User: How can a small helical protein cover a site that mixes oily side chains with charged ones, when the first avoid water and the second resist leaving it? The target is a bacterial YdhG-like domain-containing protein, and the minibinder has 73 residues.

Target: MLAEIQNYHSTFSLEEQVIAALIYQIISKNLIEAEHKIWHRHPVWFIEGNPIVGYSKQKKGIRLMFWSGADFEEKDLNILGEKFKDASIFYNSYSEINENDIVRWLEKSKKIQWDYKNLVKRKGQLVRL

Starting binder: MKLSEMSEAELAQVYEIAKAYYIFEADFFDVKLDPEIDAFIAAGKEPKSEAEYRRLIRRYFSALGQTESILEQ

Co-folded model of the target and the binder:
């Protein structure tokens, strides 16, 4: 785990730290082709420079978001973006995490990608890869 | 394609997406990315020229950490 991501988690409550650590472990294990870093103070995974998945602590809990998750056909990713293809879920306790669901979402995220990386190159058009 | 090569109609399209994406990422990251941009949006202001469109588009994407060569001009 990157030191800056450990530092980010250390600002959370103990329960939130457990949630974030589990999410980090699941993503890192199942998205090995991705690079990850702190991006705007939050952990984000990229495949060939395209953002795929990240998480953040918000008032409603730990938010897990997939940049292309609206096309996954996954009901539990129930916080849908209005202008983009993002979809999210909030976690408030460790018991709410279904690891099998996250693994499935990560596999879908490798095959279902919208081209956020090239928005300007495509004159503001978000294009499916 | 460089911003300097875009028509005003193309610049307006890119501007609206850049603004929307800035708002989206600022919301997800729960941070203030650029105070001047935040004030411009809150005031309901809009660009008044091609030059202003290009400057603001570059500033939105710079605030998002996107410094691709296609943004240069």
């Amino acid at each position: 785990m990157l030191a800056e991501i450990q530092n980010y988690h250390s600002t959370f409550s103990l329960e939130e730290q457990v949630i974030a650590a589990l999410i980090y472990q699941i993503i890192s294990k199942n998205l090995i082709e991705a690079e990850h870093k702190i991006w705007h103070r939050h952990p984000v995974w990229f495949i060939e420079g395209n953002p795929i998945v990240g998480y953040s602590k918000q008032k409603k809990g730990i938010r897990l978001m997939f940049w292309s998750g609206a096309d996954f056909e996954e009901k539990d990713l129930n916080i849908l973006g209005e202008k983009f293809k993002d979809a999210s879920i909030f976690y408030n306790s460790y018991s709410e995490i279904n690891e099998n669901d996250i693994v499935r979402w990560l596999e879908k995220s490798k095959k279902i990608q919208w081209d956020y990386k090239n928005l300007v190159k495509r004159k503001g058009q978000l294009v499916r890869l | 394609m460089k911003l300097s090569e875009m028509s005003e109609a193309e610049l307006a399209q890119v501007y609206e997406i850049a603004k929307a994406y800035y708002i989206f990422e600022a919301d997800f990251f729960d941070v203030k990315l650029d105070p001047e941009i935040d004030a411009f949006i809150a005031a309901g202001k809009e660009p008044k020229s091609e030059a202003e469109y290009r400057r603001l588009i570059r500033r939105y994407f710079s605030a998002l950490g996107q410094t691709e060569s296609i943004l240069e001009q």

Advisor: It must balance shape, charge and hydrogen bonding. All structures and binding outcomes here are computed predictions, not assay results. Each candidate mutates the binder and is compared with the incumbent, the best design so far.

User: D27 forms a salt bridge with target R63, and loop residue L33 rests against target H40. What do D27E and L33K do to the strength of the complex?

Advisor: Nothing notable is predicted, so the incumbent stays. E27 trades the bridge for a backbone hydrogen bond with target Q58, and K33 has no lasting contact. Binder E25 gains a hydrogen bond to target H40, which may compensate.

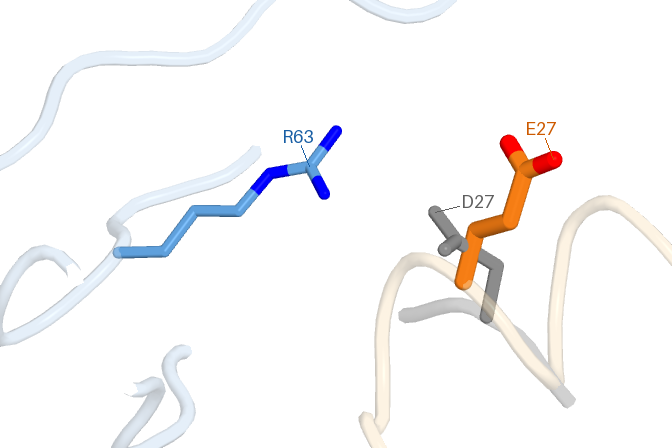
D27E, with the old side chain gray, the new one orange and target R63 blue. Only one of the repeated predictions is pictured each time, with dashes for its possible hydrogen bonds; the text follows the consensus of the predictions, so the two can differ.

User: Categorise D27N, which removes the charge facing target R63: affinity-enhancing, affinity-reducing or affinity-neutral?

Advisor: Affinity-neutral in the prediction. N27 only grazes target Q58 and R63, suggesting that the salt bridge is dispensable.

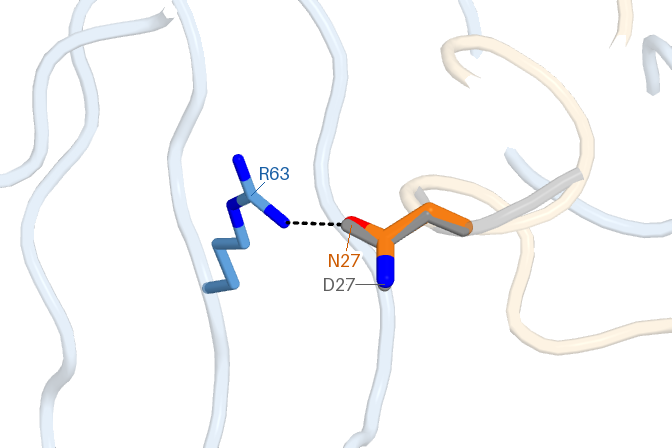
D27N beside target R63.

User: In helix 1, I17 touches target L119 and G124, and F24 touches target M65, W67, F84 and D86. After I17V and F24N, how well does this candidate bind?

Advisor: About as well as before, by prediction. Both new residues meet target F84, N24 hydrogen-bonds to target D86, and binder E25 to target W67. These polar contacts may offset the lost ring.

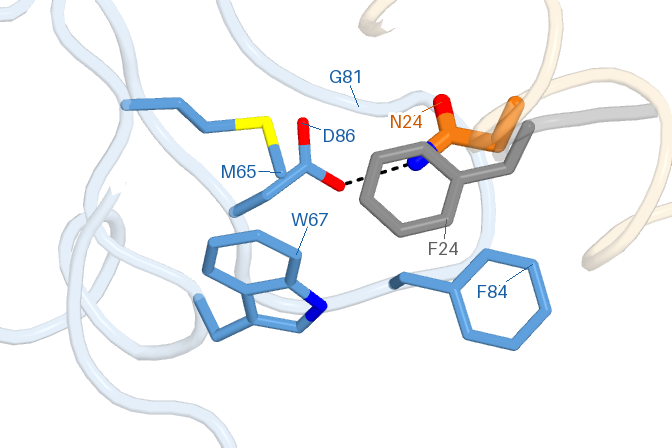
F24N among target M65, W67, F84 and D86.

User: A20 in helix 1 meets target F84, and L71 in helix 4 meets target V120. What do A20Q and L71F do to the complex?

Advisor: Its computed strength hardly changes. Both contacts persist and Q20 also reaches target K83, but binder I70 leaves target V120. Gain and loss may cancel.

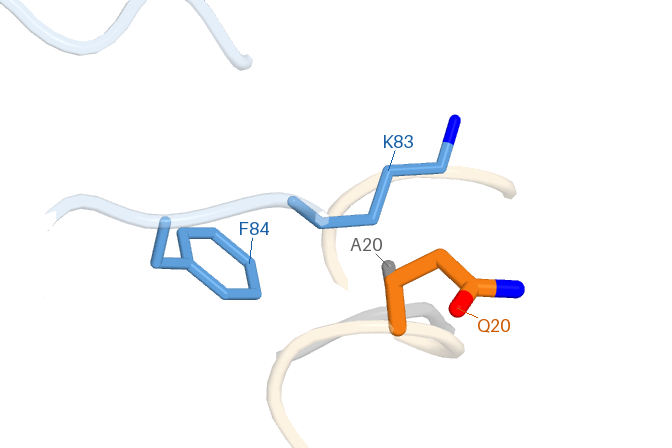
A20Q near target K83 and F84.

User: How would you categorise L33S, at the loop contact with target H40?

Advisor: Predicted to be affinity-reducing, with no dependable binding arrangement. Since lysine is tolerated here alongside D27E, serine may be too short to support the loop.

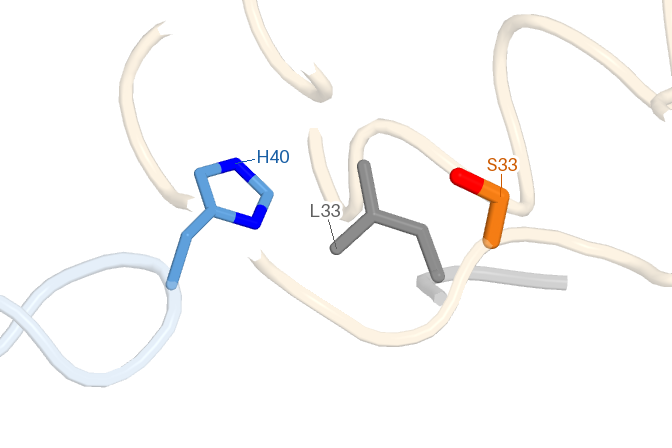
L33S beside target H40.

User: Q13 in helix 1 hydrogen-bonds to the backbone of target K123. How well does the binder bind after Q13E?

Advisor: Better than before, as modelled, and this becomes the incumbent. Yet E13 has no persistent target contact, and binder E10 stops packing against target K123. Attraction to that lysine is plausible, but the contacts do not explain the gain.

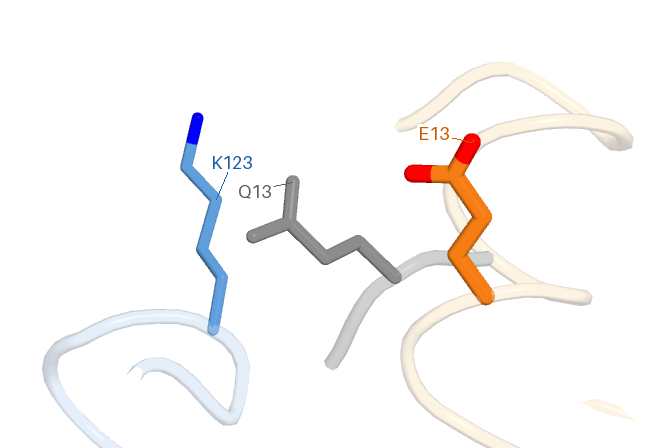
Q13E beside target K123.

User: F29 in helix 1 nestles among target W39, H40, H42, V44 and W67, with a backbone hydrogen bond to H42. What does F29Y do to the complex?

Advisor: It is predicted to weaken it greatly, leaving the binder's placement uncertain. This largely aromatic pocket probably has no room or partner for a hydroxyl.

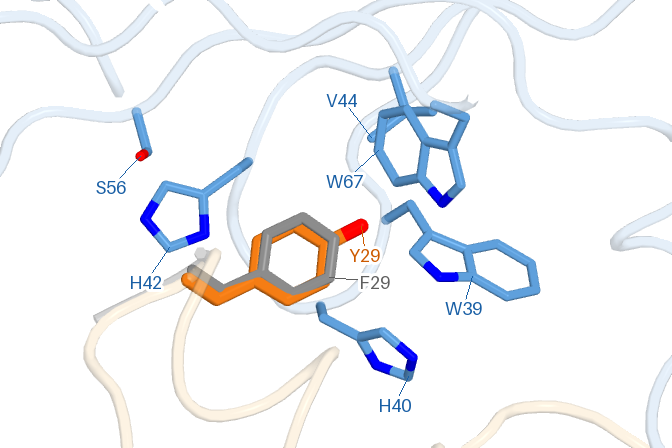
F29Y among target W39, H40, H42, V44 and W67.

User: In helix 1, E25 hydrogen-bonds to target H40. F28 lies against target G54, Y55, S56, R63, M65 and W67, with backbone hydrogen bonds to S56 and Q58. Categorise E25G with F28W.

Advisor: Affinity-reducing in the prediction, and no reliable complex emerges. Glycine could loosen the helix, or tryptophan could crowd the site; their effects cannot be separated.

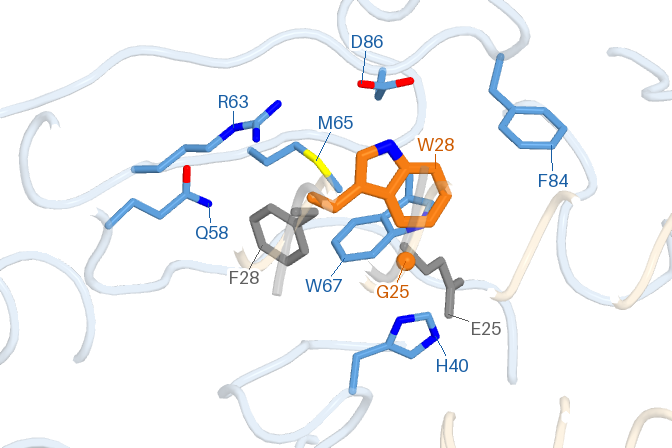
F28W and E25G near target H40, Q58, R63, M65 and W67.

User: After F29E replaces the ring lying among target W39, H42 and W67, how well does the candidate bind?

Advisor: It is expected to bind less well, and its docking is unresolved. Burying a carboxylate is probably costly. Like tyrosine, glutamate brings polarity to a pocket that seems to prefer a plain ring.

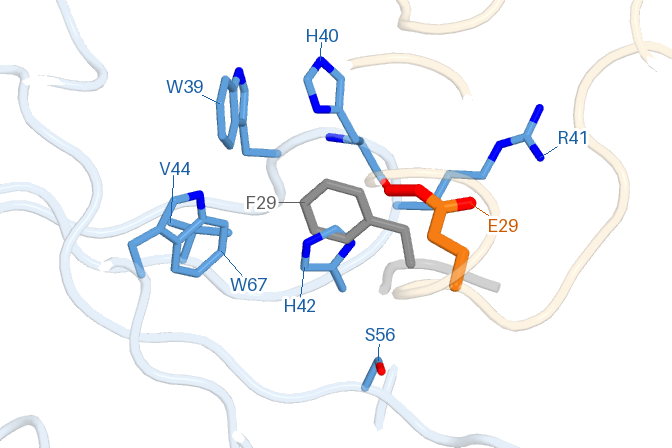
F29E among target W39, H40, H42, V44 and W67.

User: Y21 in helix 1 hydrogen-bonds to target W67 and touches target F84, Y116 and L119. What does Y21I do to the complex?

Advisor: It lowers the predicted strength, with no trustworthy geometry to inspect. Isoleucine probably cannot span the surface that tyrosine covers.

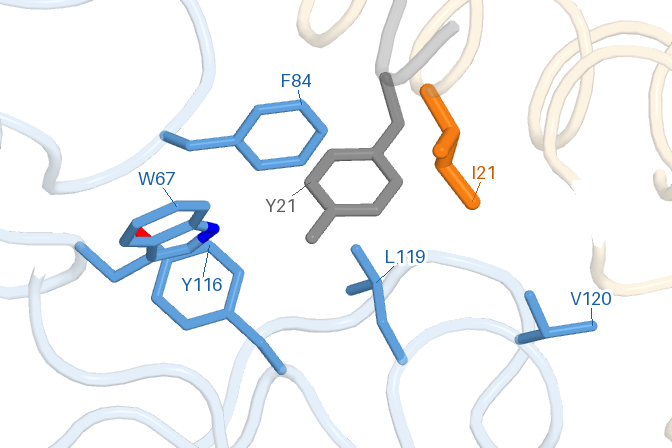
Y21I near target W67, F84, Y116 and L119.

User: F61 in helix 3 leans on target V120. Which category fits F61Y?

Advisor: Affinity-reducing, as computed. The new contacts are uncertain, but a hydroxyl may be poorly accommodated beside this nonpolar valine.

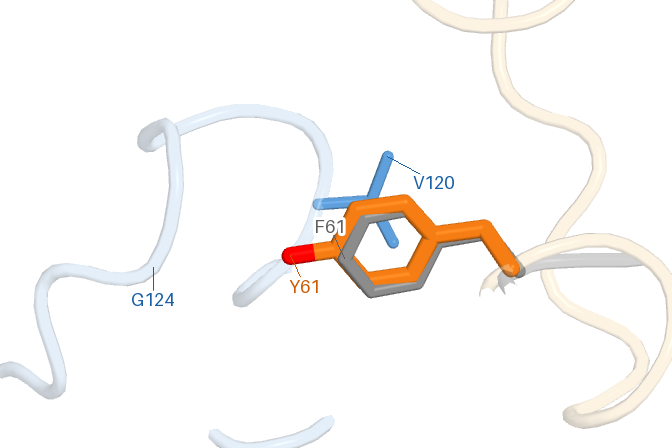
F61Y near target V120 and G124.

User: In the incumbent, I17 touches target G124 and F61 touches target V120. After I17A and F61L, how well does the candidate bind?

Advisor: Far better, according to the prediction, and both mutations join Q13E in the incumbent. A17 meets target K123, which now forms a salt bridge with binder E13. L61 retains target V120, and binder A18 joins it there. Smaller side chains may let the helices settle closer, though neither mutation can take the credit alone.

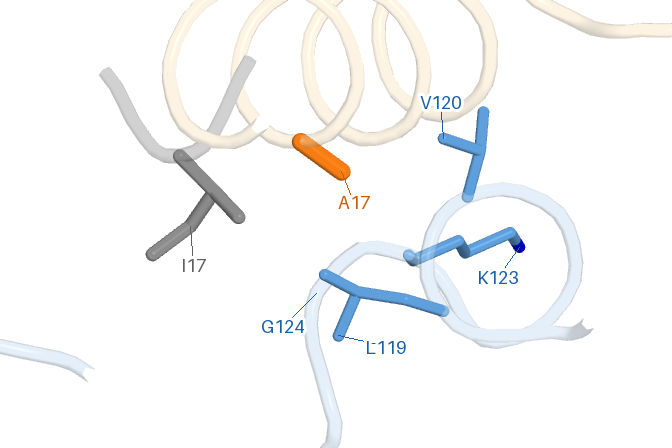
I17A near target L119, V120, K123 and G124.

User: I70 in helix 4 now rests on target K117. What does I70T do to the complex?

Advisor: Nothing notable in the model, so it is not kept. T70 merely brushes target K117, N118 and K121, while target W67 switches its hydrogen bond from binder Y21 to E25. Packing at position 70 seems to matter little.

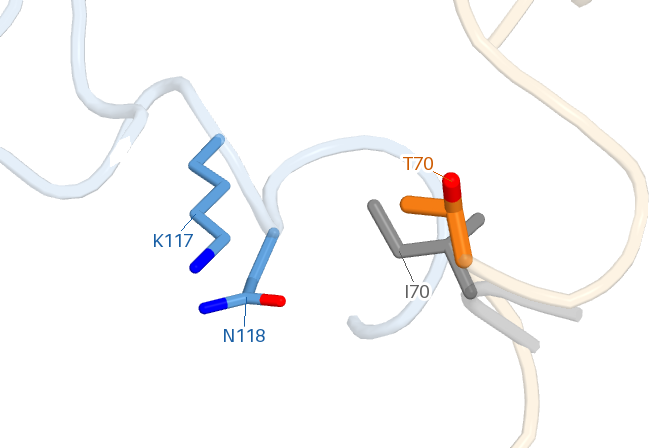
I70T beside target K117 and N118.

User: Y21 still hydrogen-bonds to target W67, and F28 sits against target R63, M65 and W67. Categorise Y21F with F28Y.

Advisor: Predicted to be affinity-reducing. F21 keeps target Y116 and L119 but loses target F84 and the hydrogen bond, while Y28 loses target W67. Either removing one hydroxyl or adding the other could be responsible.

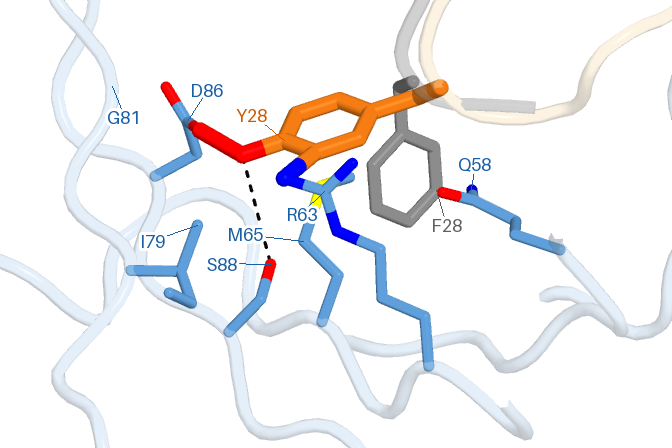
F28Y near target Q58, R63, M65 and D86.

User: A18 in helix 1 contacts target V120, and loop residue G65 skims target W39. How well does the binder bind after A18E and G65Y?

Advisor: Far less well, by prediction. E18 still meets target V120 and Y65 lies against target W39, but binder E13 and A17 lose target K123. A charge beside valine may be unfavorable, or the loop may need glycine's flexibility.

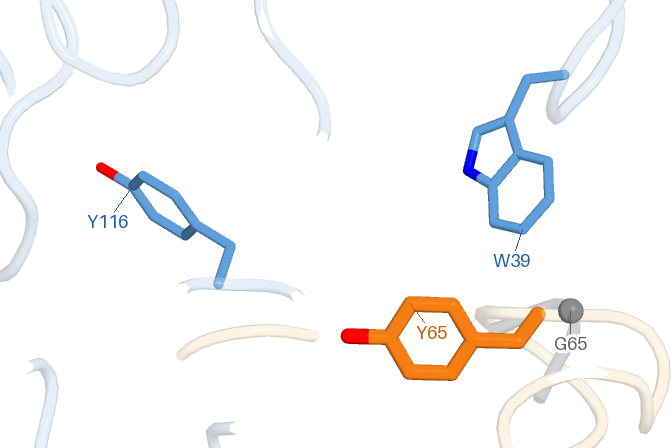
G65Y near target W39 and Y116.

User: Loop residue Q66 hydrogen-bonds to the backbone of target K117. What does Q66Y do to the complex?

Advisor: It is predicted to strengthen it, and joins the incumbent. Y66 lies against target W39, binder Y21 reaches target V120, and binder E25 leaves its hydrogen bond with target H40 to replace Y21 as the partner of target W67. The added aromatic packing probably outweighs the lost polar contacts.

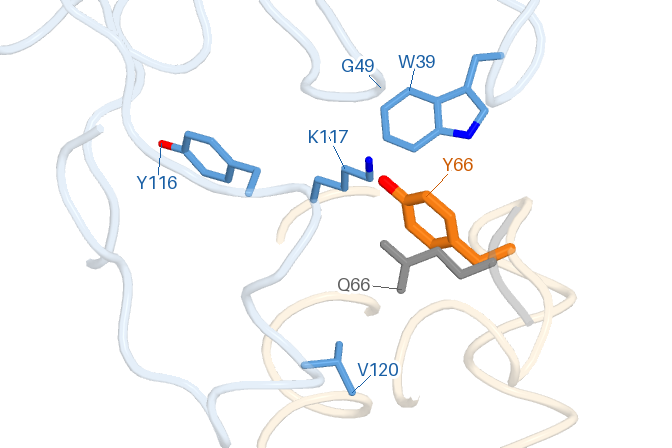
Q66Y near target W39, Y116 and K117.

User: Loop residue K32 has no regular partner on the target. Categorise K32M.

Advisor: Affinity-reducing, as modelled. M32 makes only glancing contact with target R41, which does not explain the decline.

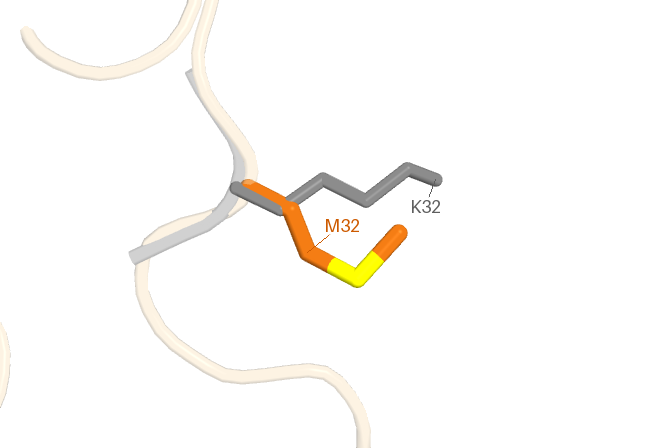
K32M, with no target residue close enough to draw.

User: F24 now touches target W67, F84, D86 and Y116, and L64 in helix 3 has a backbone hydrogen bond with target W39. After F24E and L64V, how well does the candidate bind?

Advisor: It is expected to bind far less well. V64 keeps its bond, but the binder shifts, and its E13 and A17 lose target K123. E24 lies along target G81 to F84, close to the like charge of target D86. Repulsion is plausible, since neutral asparagine is tolerated here alongside I17V, although L64V may contribute.

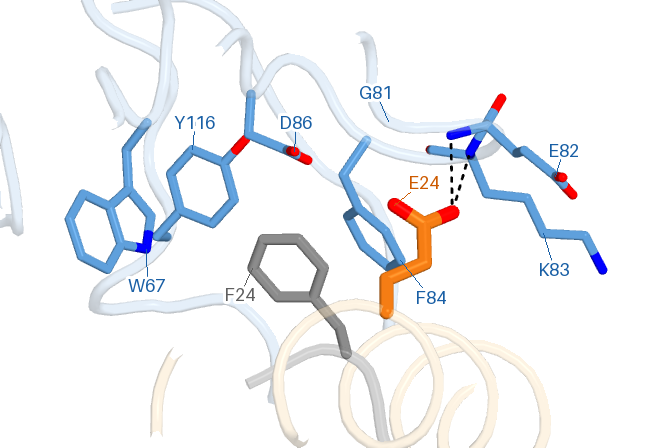
F24E near target W67, E82, K83, F84 and D86.

User: Which design is best overall?

Advisor: The one carrying Q13E, I17A, F61L and Q66Y. It is predicted to bind far better than the start, and its interface is modelled with confidence.

Final binder: MKLSEMSEAELAEVYEAAKAYYIFEADFFDVKLDPEIDAFIAAGKEPKSEAEYRRLIRRYLSALGYTESILEQ

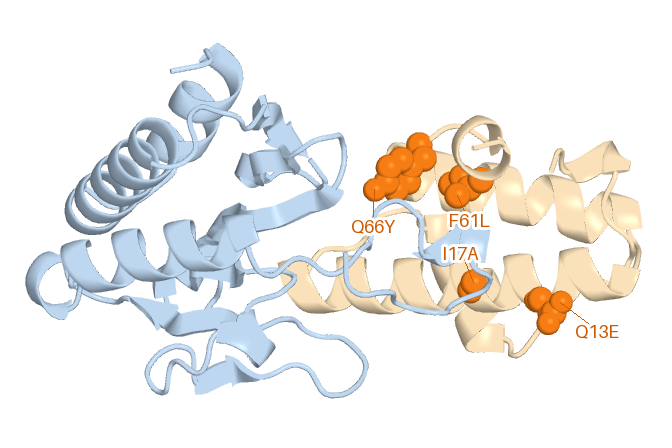
The final complex, with the target pale blue, the binder pale orange and side chains that differ from the start as orange spheres.

User: What does this target want from a binder?

Advisor: The predictions favor an aromatic face on helix 1: F29 in the pocket lined by target W39, H42 and W67, F28 against target R63 and M65, and Y21 over target Y116 and L119. Binder position 24 appears to accept phenylalanine or a neutral amide. Near target V120 and K123, they favor a compact combination of binder A17, A18 and L61, with E13 supplying a complementary charge. Binder Y66 adds a ring against target W39, while positions 27 and 70 look tolerant.

They disfavor a hydroxyl on the ring at binder position 29 or 61, an acid at 29, isoleucine at 21, serine at 33 and methionine at 32. With less certainty, because those mutations come in pairs, they also argue against acids at 18 and 24, larger rings at 28, glycine at 25 and bulk at 65.